# Side-chain swaps in an antibody against a zinc ribbon protein

The surface this antibody covers belongs to a putative zinc ribbon domain-containing protein from Flavobacteriaceae. Strands and loops near the target's N terminus form one side of the site, and a largely helical region rich in glutamate forms the other.

Target sequence: MKPVICQSCGLPFTIEISGTNRDGSKNMDYCINCFKNGEFVDHSLSLHELEIKLLEMAEIHNEISLEEAQQIIRILPDLKRWKMSSI

Starting antibody Fv: VH: QVQLVQSGAEVKKPGASVKVSCKASGYSLYNLYLNWMRQAPGQGLEWMGWINTLSGETTYADKFQGRVTFTLDTSISTAYMELSRLRSDDTAVYYCAREFAFDINGNTYISIWGQGTLVTVSS VL: DVVMTQSPLSLPVTLGQPASISCRSSQSLVDSNGDSLLHWYLQKPGQSPQLLIYLASNRASGVPDRFSGSGSGTDFTLKISRVEAEDVGVYYCMQNLEDRYTFGQGTKLEIK

The predicted pose of the binder on its target:
Amino acid sequence: MKPVICQSCGLPFTIEISGTNRDGSKNMDYCINCFKNGEFVDHSLSLHELEIKLLEMAEIHNEISLEEAQQIIRILPDLKRWKMSSI
Amino acid sequence: QVQLVQSGAEVKKPGASVKVSCKASGYSLYNLYLNWMRQAPGQGLEWMGWINTLSGETTYADKFQGRVTFTLDTSISTAYMELSRLRSDDTAVYYCAREFAFDINGNTYISIWGQGTLVTVSS
Amino acid sequence: DVVMTQSPLSLPVTLGQPASISCRSSQSLVDSNGDSLLHWYLQKPGQSPQLLIYLASNRASGVPDRFSGSGSGTDFTLKISRVEAEDVGVYYCMQNLEDRYTFGQGTKLEIK
Repeated sequence: MKPVICQSCGLPFTIEISGTNRDGSKNMDYCINCFKNGEFVDHSLSLHELEIKLLEMAEIHNEISLEEAQQIIRILPDLKRWKMSSI
Repeated sequence: QVQLVQSGAEVKKPGASVKVSCKASGYSLYNLYLNWMRQAPGQGLEWMGWINTLSGETTYADKFQGRVTFTLDTSISTAYMELSRLRSDDTAVYYCAREFAFDINGNTYISIWGQGTLVTVSS
Repeated sequence: DVVMTQSPLSLPVTLGQPASISCRSSQSLVDSNGDSLLHWYLQKPGQSPQLLIYLASNRASGVPDRFSGSGSGTDFTLKISRVEAEDVGVYYCMQNLEDRYTFGQGTKLEIK
């Protein structure tokens, strides 16, 4: 099964860690760390803060590689949460 | 940095089984599929299958179906590949490799390879 | 399964000269998004494989611009504009259509 990309944080996920809508159903646009009960977990998060968090995941927490973090950062502006600047 | 560290070389007799371990530093929810490959001496790479590191779901290449089993022990961030009924032509270097998604369409590539584990099958 | 065929299998090259490696698949590698699911790896002597090109034509991070990939559908090419000593190794194409993977046979690049 092909993974999906969280449209907020850019990290890949499968249904096991999907976000949740207000009615409790699975949200396949966002992962559980970003979206719960129909709302963003951190609705004030900026794109710059997210970039810093991704780099910390790679350099401090060893959850992803630095190359993986940099590739995610390149696509962040195209994700649903962040490309709304034109709308 | 994320690293995949595999168990040491093994020598086996035909008919035996081998179990190769692959330990991830920083094993996390963002590991997707862990792939297993092998490379016989002087030969090309051969894909054996993958395991979903969250669900434990597996897919095996047709050639290995019925002889290979992938498992996880998430408490120690370790994946295993077991190959049974070994033959001399199973002599190869076995690799685990991490797959990661890199674009908004969910396209993936193999981002990190383990160092390889030589398994020698001889009578 | 999708069969991947590389040519040539052995590629002796003079330093500084161009090199070209062909990869052909038994079926189209274009997915529903229009992406060609064809990737190139280099295995240097004594090392694990490393990604060079993904989705037919995109260079992976840190890969020199003398490497380029082209092609779509069933026919793909990897080119090295000027071969350097560090380019020695075995080049593999790999496809991952439908979450199943196959490698080409490999092309061994050597300096002659």

Antibody residues are marked HC for heavy chain or LC for light chain, and unmarked residues belong to the target. Numbering runs sequentially along each chain and follows no antibody scheme. All structures and effects described here come from a structural model and remain plausible but untested predictions.

Each step makes one swap in the parent sequence, the best design up to that point.

## Step 1: HC L54Q

Given HC L54Q, the variant is expected to surpass the parent sequence in binding the target. Leucine at this CDR-H2 position rests against Ile17. Glutamine keeps that contact, reaches Phe13, and hydrogen-bonds to the backbone and side chain of Thr14. Its amide probably helps by pairing with polar groups that leucine cannot satisfy. The swap is carried forward.

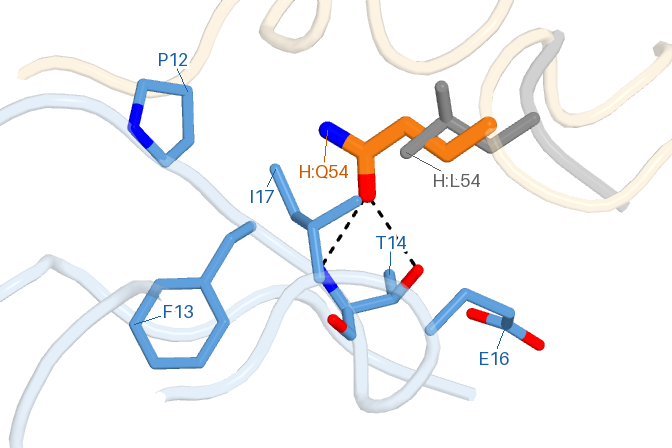
HC L54Q, with the old side chain in gray, the new one in orange, and target residues including Phe13, Thr14 and Ile17 in blue. The close-ups each come from a single predicted structure, whose polar contacts are dashed; the text follows the consensus of the predictions, so the two can differ.

## Step 2: HC Y33P

With HC Y33P present, the binder's hold on the target is predicted to loosen. The CDR-H1 tyrosine hydrogen-bonds to the backbone of Met1, whereas proline finds no lasting partner. HC Gln54 also loses Thr14 and Ile17, suggesting that proline's constrained backbone disturbs the neighboring loop. Tyrosine stays.

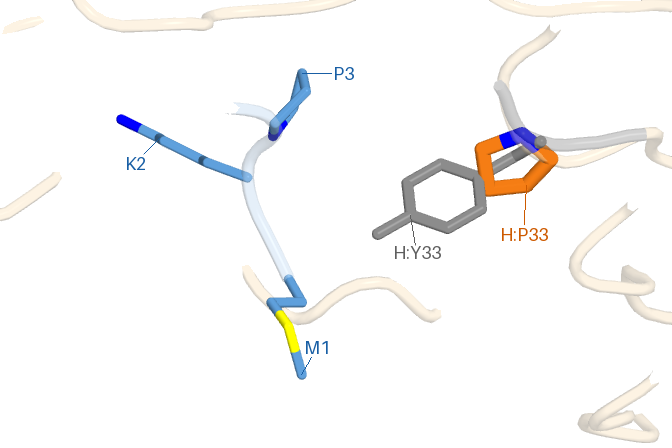
HC Y33P beside target Met1, Lys2 and Pro3.

## Step 3: HC A101V

Introduced into CDR-H3, HC A101V leaves predicted affinity about the same. Alanine touches Pro12, and the larger valine adds Pro3 and Ile5. Next door, however, HC Phe100 gives up Pro12 and Ile64 for Gln71, so gains and losses may cancel. The parent sequence is unchanged.

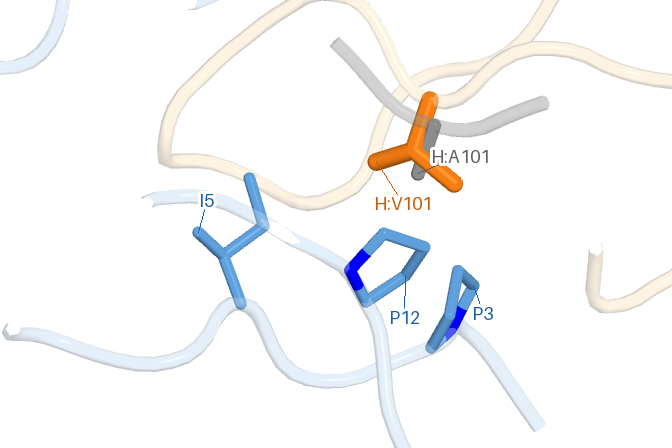
HC A101V with target Pro3, Ile5 and Pro12.

## Step 4: HC S111Y

What HC S111Y does to modelled binding is weaken it. This CDR-H3 serine only grazes Glu68, while tyrosine lies against it. An aromatic ring may be a poor neighbor for a carboxylate that needs water or polar partners. The swap is dropped.

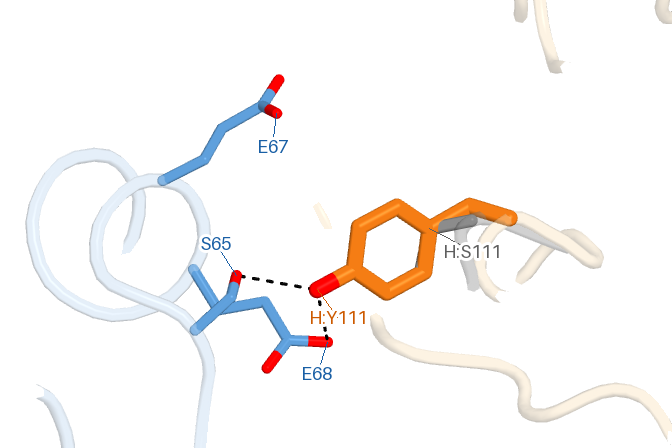
HC S111Y near target Ser65, Glu67 and Glu68.

## Step 5: HC S55R

Compared with the parent sequence, HC S55R is computed to be negative for binding. Serine in CDR-H2 touches Glu16, and arginine keeps the contact while adding a salt bridge. HC Gln1 also gains contacts with Ala58 and Leu66. These apparent gains do not explain the result, and serine stays.

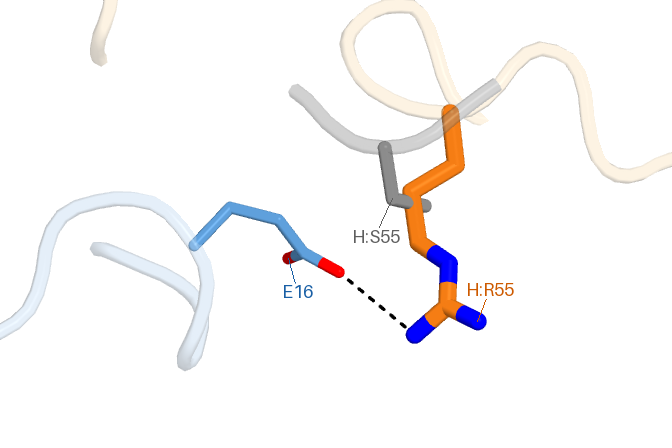
HC S55R next to target Glu16.

## Step 6: HC G26L

The HC G26L variant is predicted to bind more weakly than the parent sequence. Glycine in CDR-H1 skims His61 and Asn62. Leucine settles against Glu63, but HC Arg98 loses its hydrogen bond to that residue's backbone, and HC Tyr30 leaves Ile17 and Cys31. The loop may need glycine's conformational freedom. The swap is set aside.

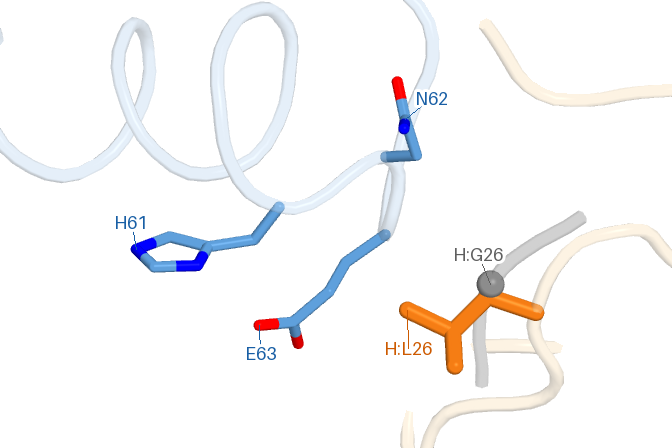
HC G26L alongside target His61, Asn62 and Glu63.

## Step 7: HC Y109R

Given HC Y109R, the variant is expected to bind better than the parent sequence. The CDR-H3 tyrosine hardly reaches Glu67, whereas arginine forms a salt bridge with it. A long, positive side chain plausibly suits this acidic helix, although HC Tyr30 also shifts from Ile17 and Cys31 to Met57 and Glu63. The swap joins HC L54Q in the parent sequence.

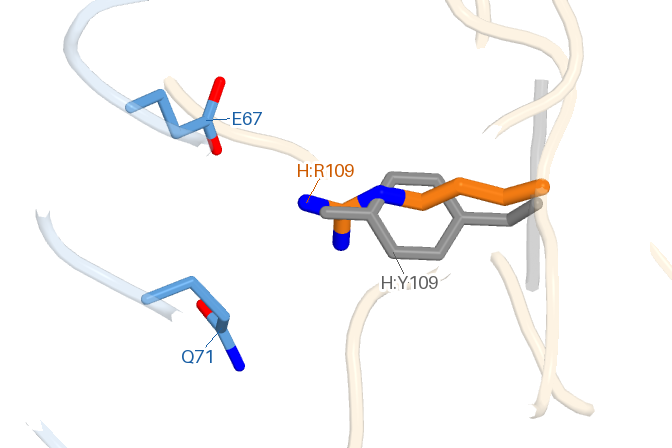
HC Y109R with target Glu67 and Gln71.

## Step 8: HC L32K

With HC L32K in place, the binder's modelled hold loosens sharply. The CDR-H1 leucine sits against the nonpolar rings of Pro3 and Pro12. The lysine variant cannot be placed reliably on the target, so its contacts are unknown, but burying a charge there is probably costly. Leucine is retained.

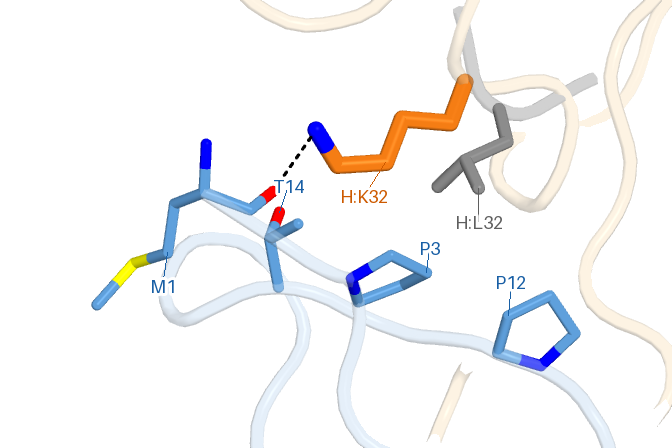
HC L32K among target Met1, Pro3, Pro12 and Thr14.

## Step 9: LC A60F

Introduced into CDR-L2, LC A60F lowers predicted affinity. Alanine has no consistent contact with the target. Phenylalanine reaches Glu67, while HC Tyr30 loses Met57 and Glu63. The ring may crowd a glutamate already paired with HC Arg109. The swap is not kept.

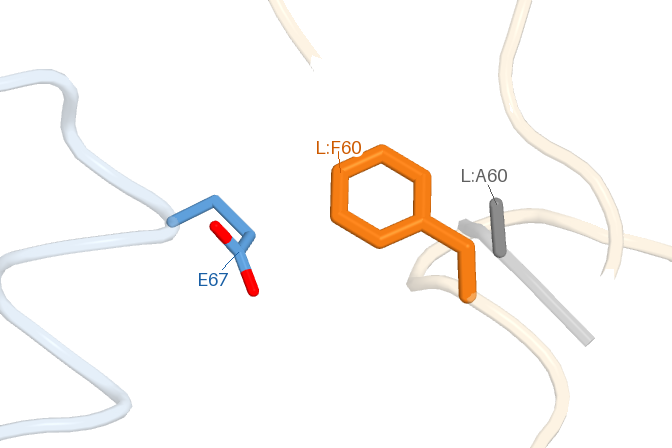
LC A60F beside target Glu67.

## Step 10: LC N33W

LC N33W leaves computed binding much as it is. Asparagine and tryptophan alike only brush Lys2 from this CDR-L1 position, so the extra bulk seems to find little to engage. The parent sequence keeps asparagine.

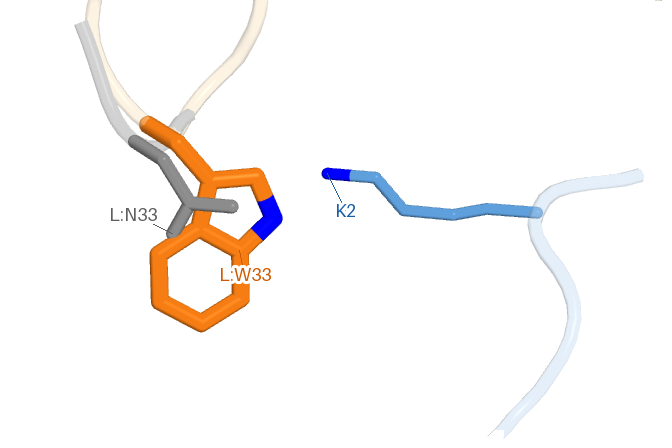
LC N33W near target Lys2.

## Step 11: HC R98N

For HC R98N, the computed outcome is strongly negative for binding. Arginine at the base of CDR-H3 forms a salt bridge with Glu68. Asparagine is shorter and neutral, and the variant yields no trustworthy bound structure. Loss of the charge pair is the likely cause, and arginine stays.

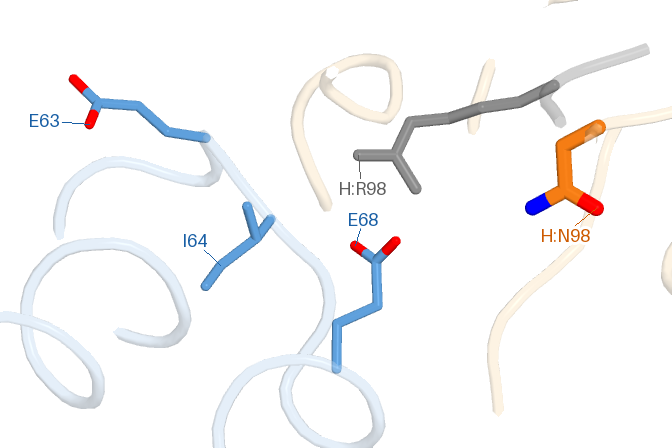
HC R98N with target Glu63, Ile64 and Glu68.

## Step 12: HC F102Y

The HC F102Y variant is expected to show weaker binding than the parent sequence. Either CDR-H3 ring makes only glancing contact with Gln71, and the added hydroxyl gains no hydrogen bond to the target. Mixed changes elsewhere offer no clear explanation. Phenylalanine is retained.

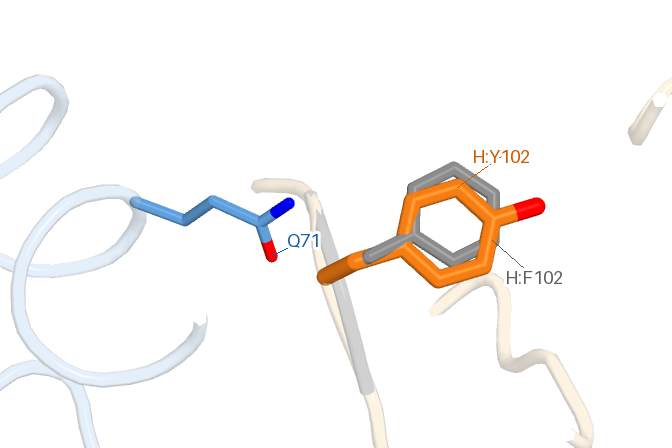
HC F102Y next to target Gln71.

## Step 13: HC Q54S

Given HC Q54S, the variant is expected to fall far short of the parent sequence in binding. Glutamine at this stage hydrogen-bonds to the backbones of Pro12 and Thr14 and to the Thr14 side chain, and leans on Ile17. Serine scarcely reaches Thr14 and Glu16. Taken with step 1, this suggests that the position needs both reach and polarity. Glutamine stays.

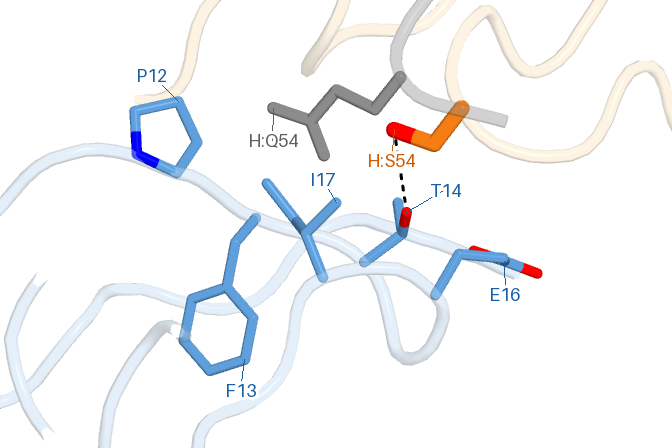
HC Q54S facing target Pro12, Phe13, Thr14, Glu16 and Ile17.

## Step 14: HC Y27I

With HC Y27I present, the binder's predicted hold is about unchanged. The CDR-H1 tyrosine lightly touches His61 and Glu63, while isoleucine rests on Ile64. HC Val2 loses its own contact with Ile64, so one nonpolar contact may simply replace another. The swap is not carried forward.

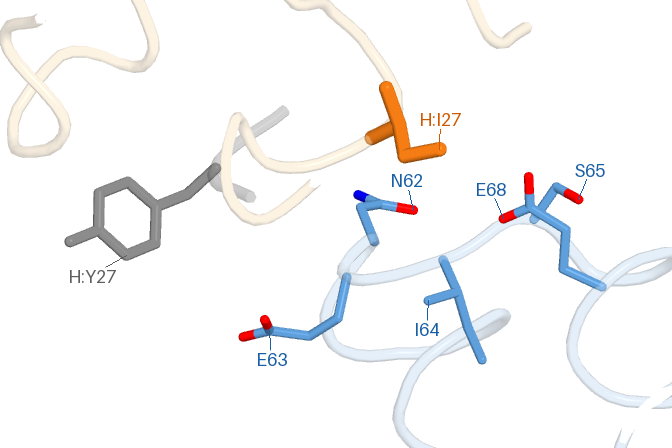
HC Y27I near target Asn62, Glu63 and Ile64, with the old binder superimposed on the new pose.

## Step 15: HC L29I

Introduced into CDR-H1, HC L29I improves predicted affinity. Leucine touches Ile17 in the starting design but has no stable contact in the current parent sequence. Isoleucine restores it, and HC Tyr30 returns to Ile17 and Cys31 at the expense of Met57 and Glu63. Branching closer to the backbone may fit the loop better to this nonpolar patch. The swap enters the parent sequence.

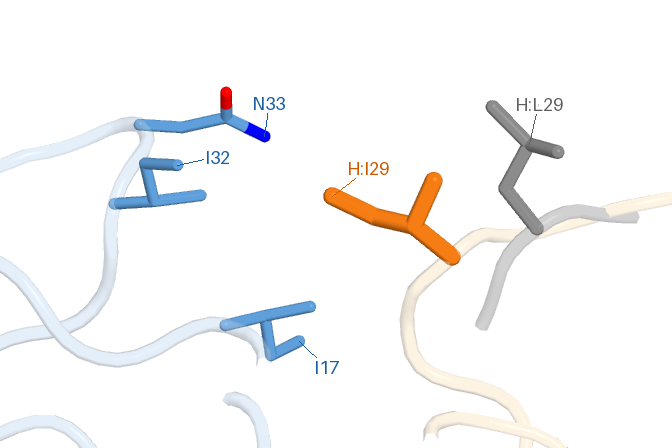
HC L29I with target Ile17, Ile32 and Asn33.

## Step 16: HC R98E

What HC R98E does to predicted binding is weaken it greatly. Glutamate replaces the CDR-H3 arginine that pairs with Glu68, and no dependable arrangement of the complex emerges. Repulsion may contribute, but neutral asparagine also fares badly here, so the missing salt bridge is the simpler inference. Arginine remains.

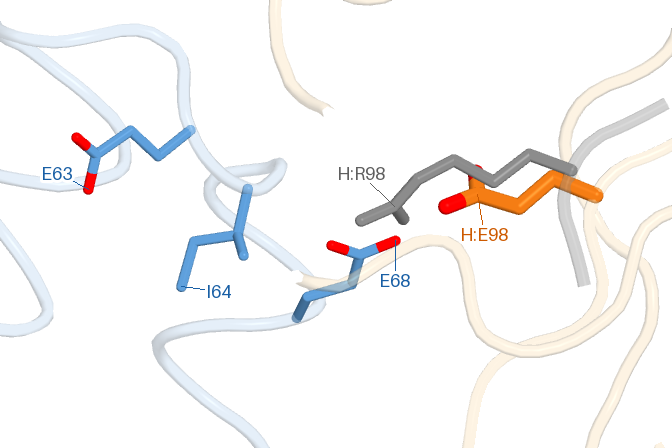
HC R98E beside target Glu63, Ile64 and Glu68.

## Step 17: LC D31L

Against the parent sequence, LC D31L is computed to be unfavorable for binding. The CDR-L1 aspartate forms a salt bridge with Lys2, while leucine makes no persistent contact. New contacts elsewhere, with Met57 and Glu67, apparently do not make up for the lost charge pair. Aspartate is kept.

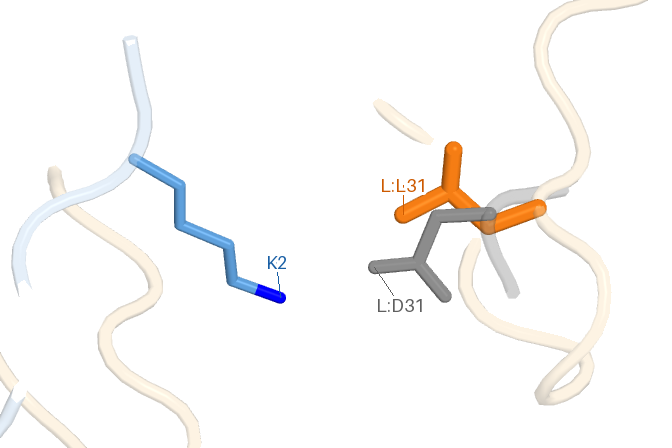
LC D31L next to target Lys2.

## Step 18: HC L32K

The HC L32K variant, now made alongside HC Ile29, is predicted to bind far more weakly than the parent sequence. Lysine hydrogen-bonds to the Met1 backbone and touches Thr14, but abandons leucine's contacts with Pro3 and Pro12. HC Gln54 also loses Ile17 and its hydrogen bonds to the target backbone. A charge here appears to disrupt both the proline patch and its surroundings. The swap is dropped.

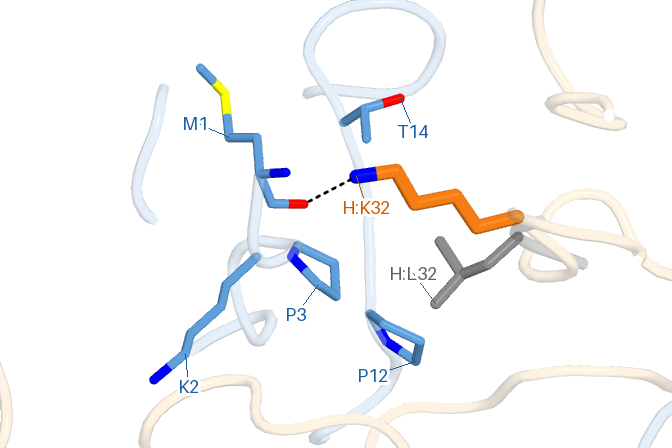
HC L32K with target Met1, Lys2, Pro3, Pro12 and Thr14.

## The design with HC L29I, L54Q and Y109R

The best design overall carries HC L29I, HC L54Q and HC Y109R. It is predicted to bind far better than the starting antibody, and its interface is modelled with confidence.

Final sequence: VH: QVQLVQSGAEVKKPGASVKVSCKASGYSIYNLYLNWMRQAPGQGLEWMGWINTQSGETTYADKFQGRVTFTLDTSISTAYMELSRLRSDDTAVYYCAREFAFDINGNTRISIWGQGTLVTVSS VL: DVVMTQSPLSLPVTLGQPASISCRSSQSLVDSNGDSLLHWYLQKPGQSPQLLIYLASNRASGVPDRFSGSGSGTDFTLKISRVEAEDVGVYYCMQNLEDRYTFGQGTKLEIK

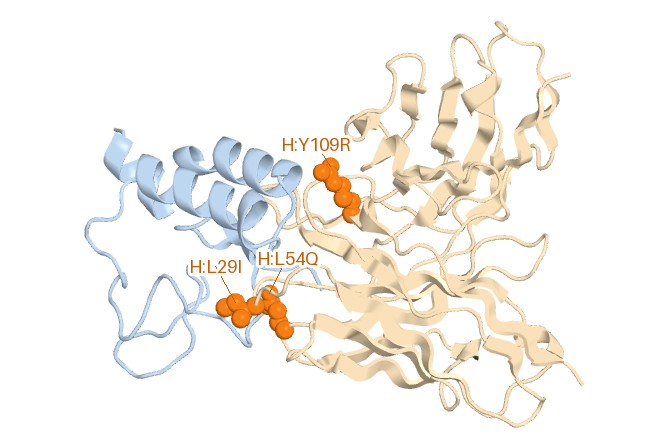
The whole final complex, with the target in pale blue, the binder in pale orange, and the side chains that differ from the start as orange spheres.

## What this target wants from a binder

On the N-terminal side of the site, the predictions favor well-fitted nonpolar side chains: HC Leu32 against Pro3 and Pro12, and HC Ile29 with the ring of HC Tyr30 against Ile17. Beside these, they favor polar groups that reach the target's backbone, with HC Gln54 bonding to Pro12 and Thr14 and HC Tyr33 to Met1.

They also favor complementary charges at particular positions: HC Arg98 with Glu68, HC Arg109 with Glu67, and LC Asp31 with Lys2. An extra salt bridge is no guarantee, as arginine at HC position 55 shows.

The largest predicted losses come from replacing HC Arg98, putting lysine in place of HC Leu32, or shortening HC Gln54 to serine. Bulky, uncharged side chains set against Glu63, Glu67 or Glu68 are also disfavored in the swaps tried. A new contact looks most promising when it matches the local chemistry and leaves the main anchoring residues in place.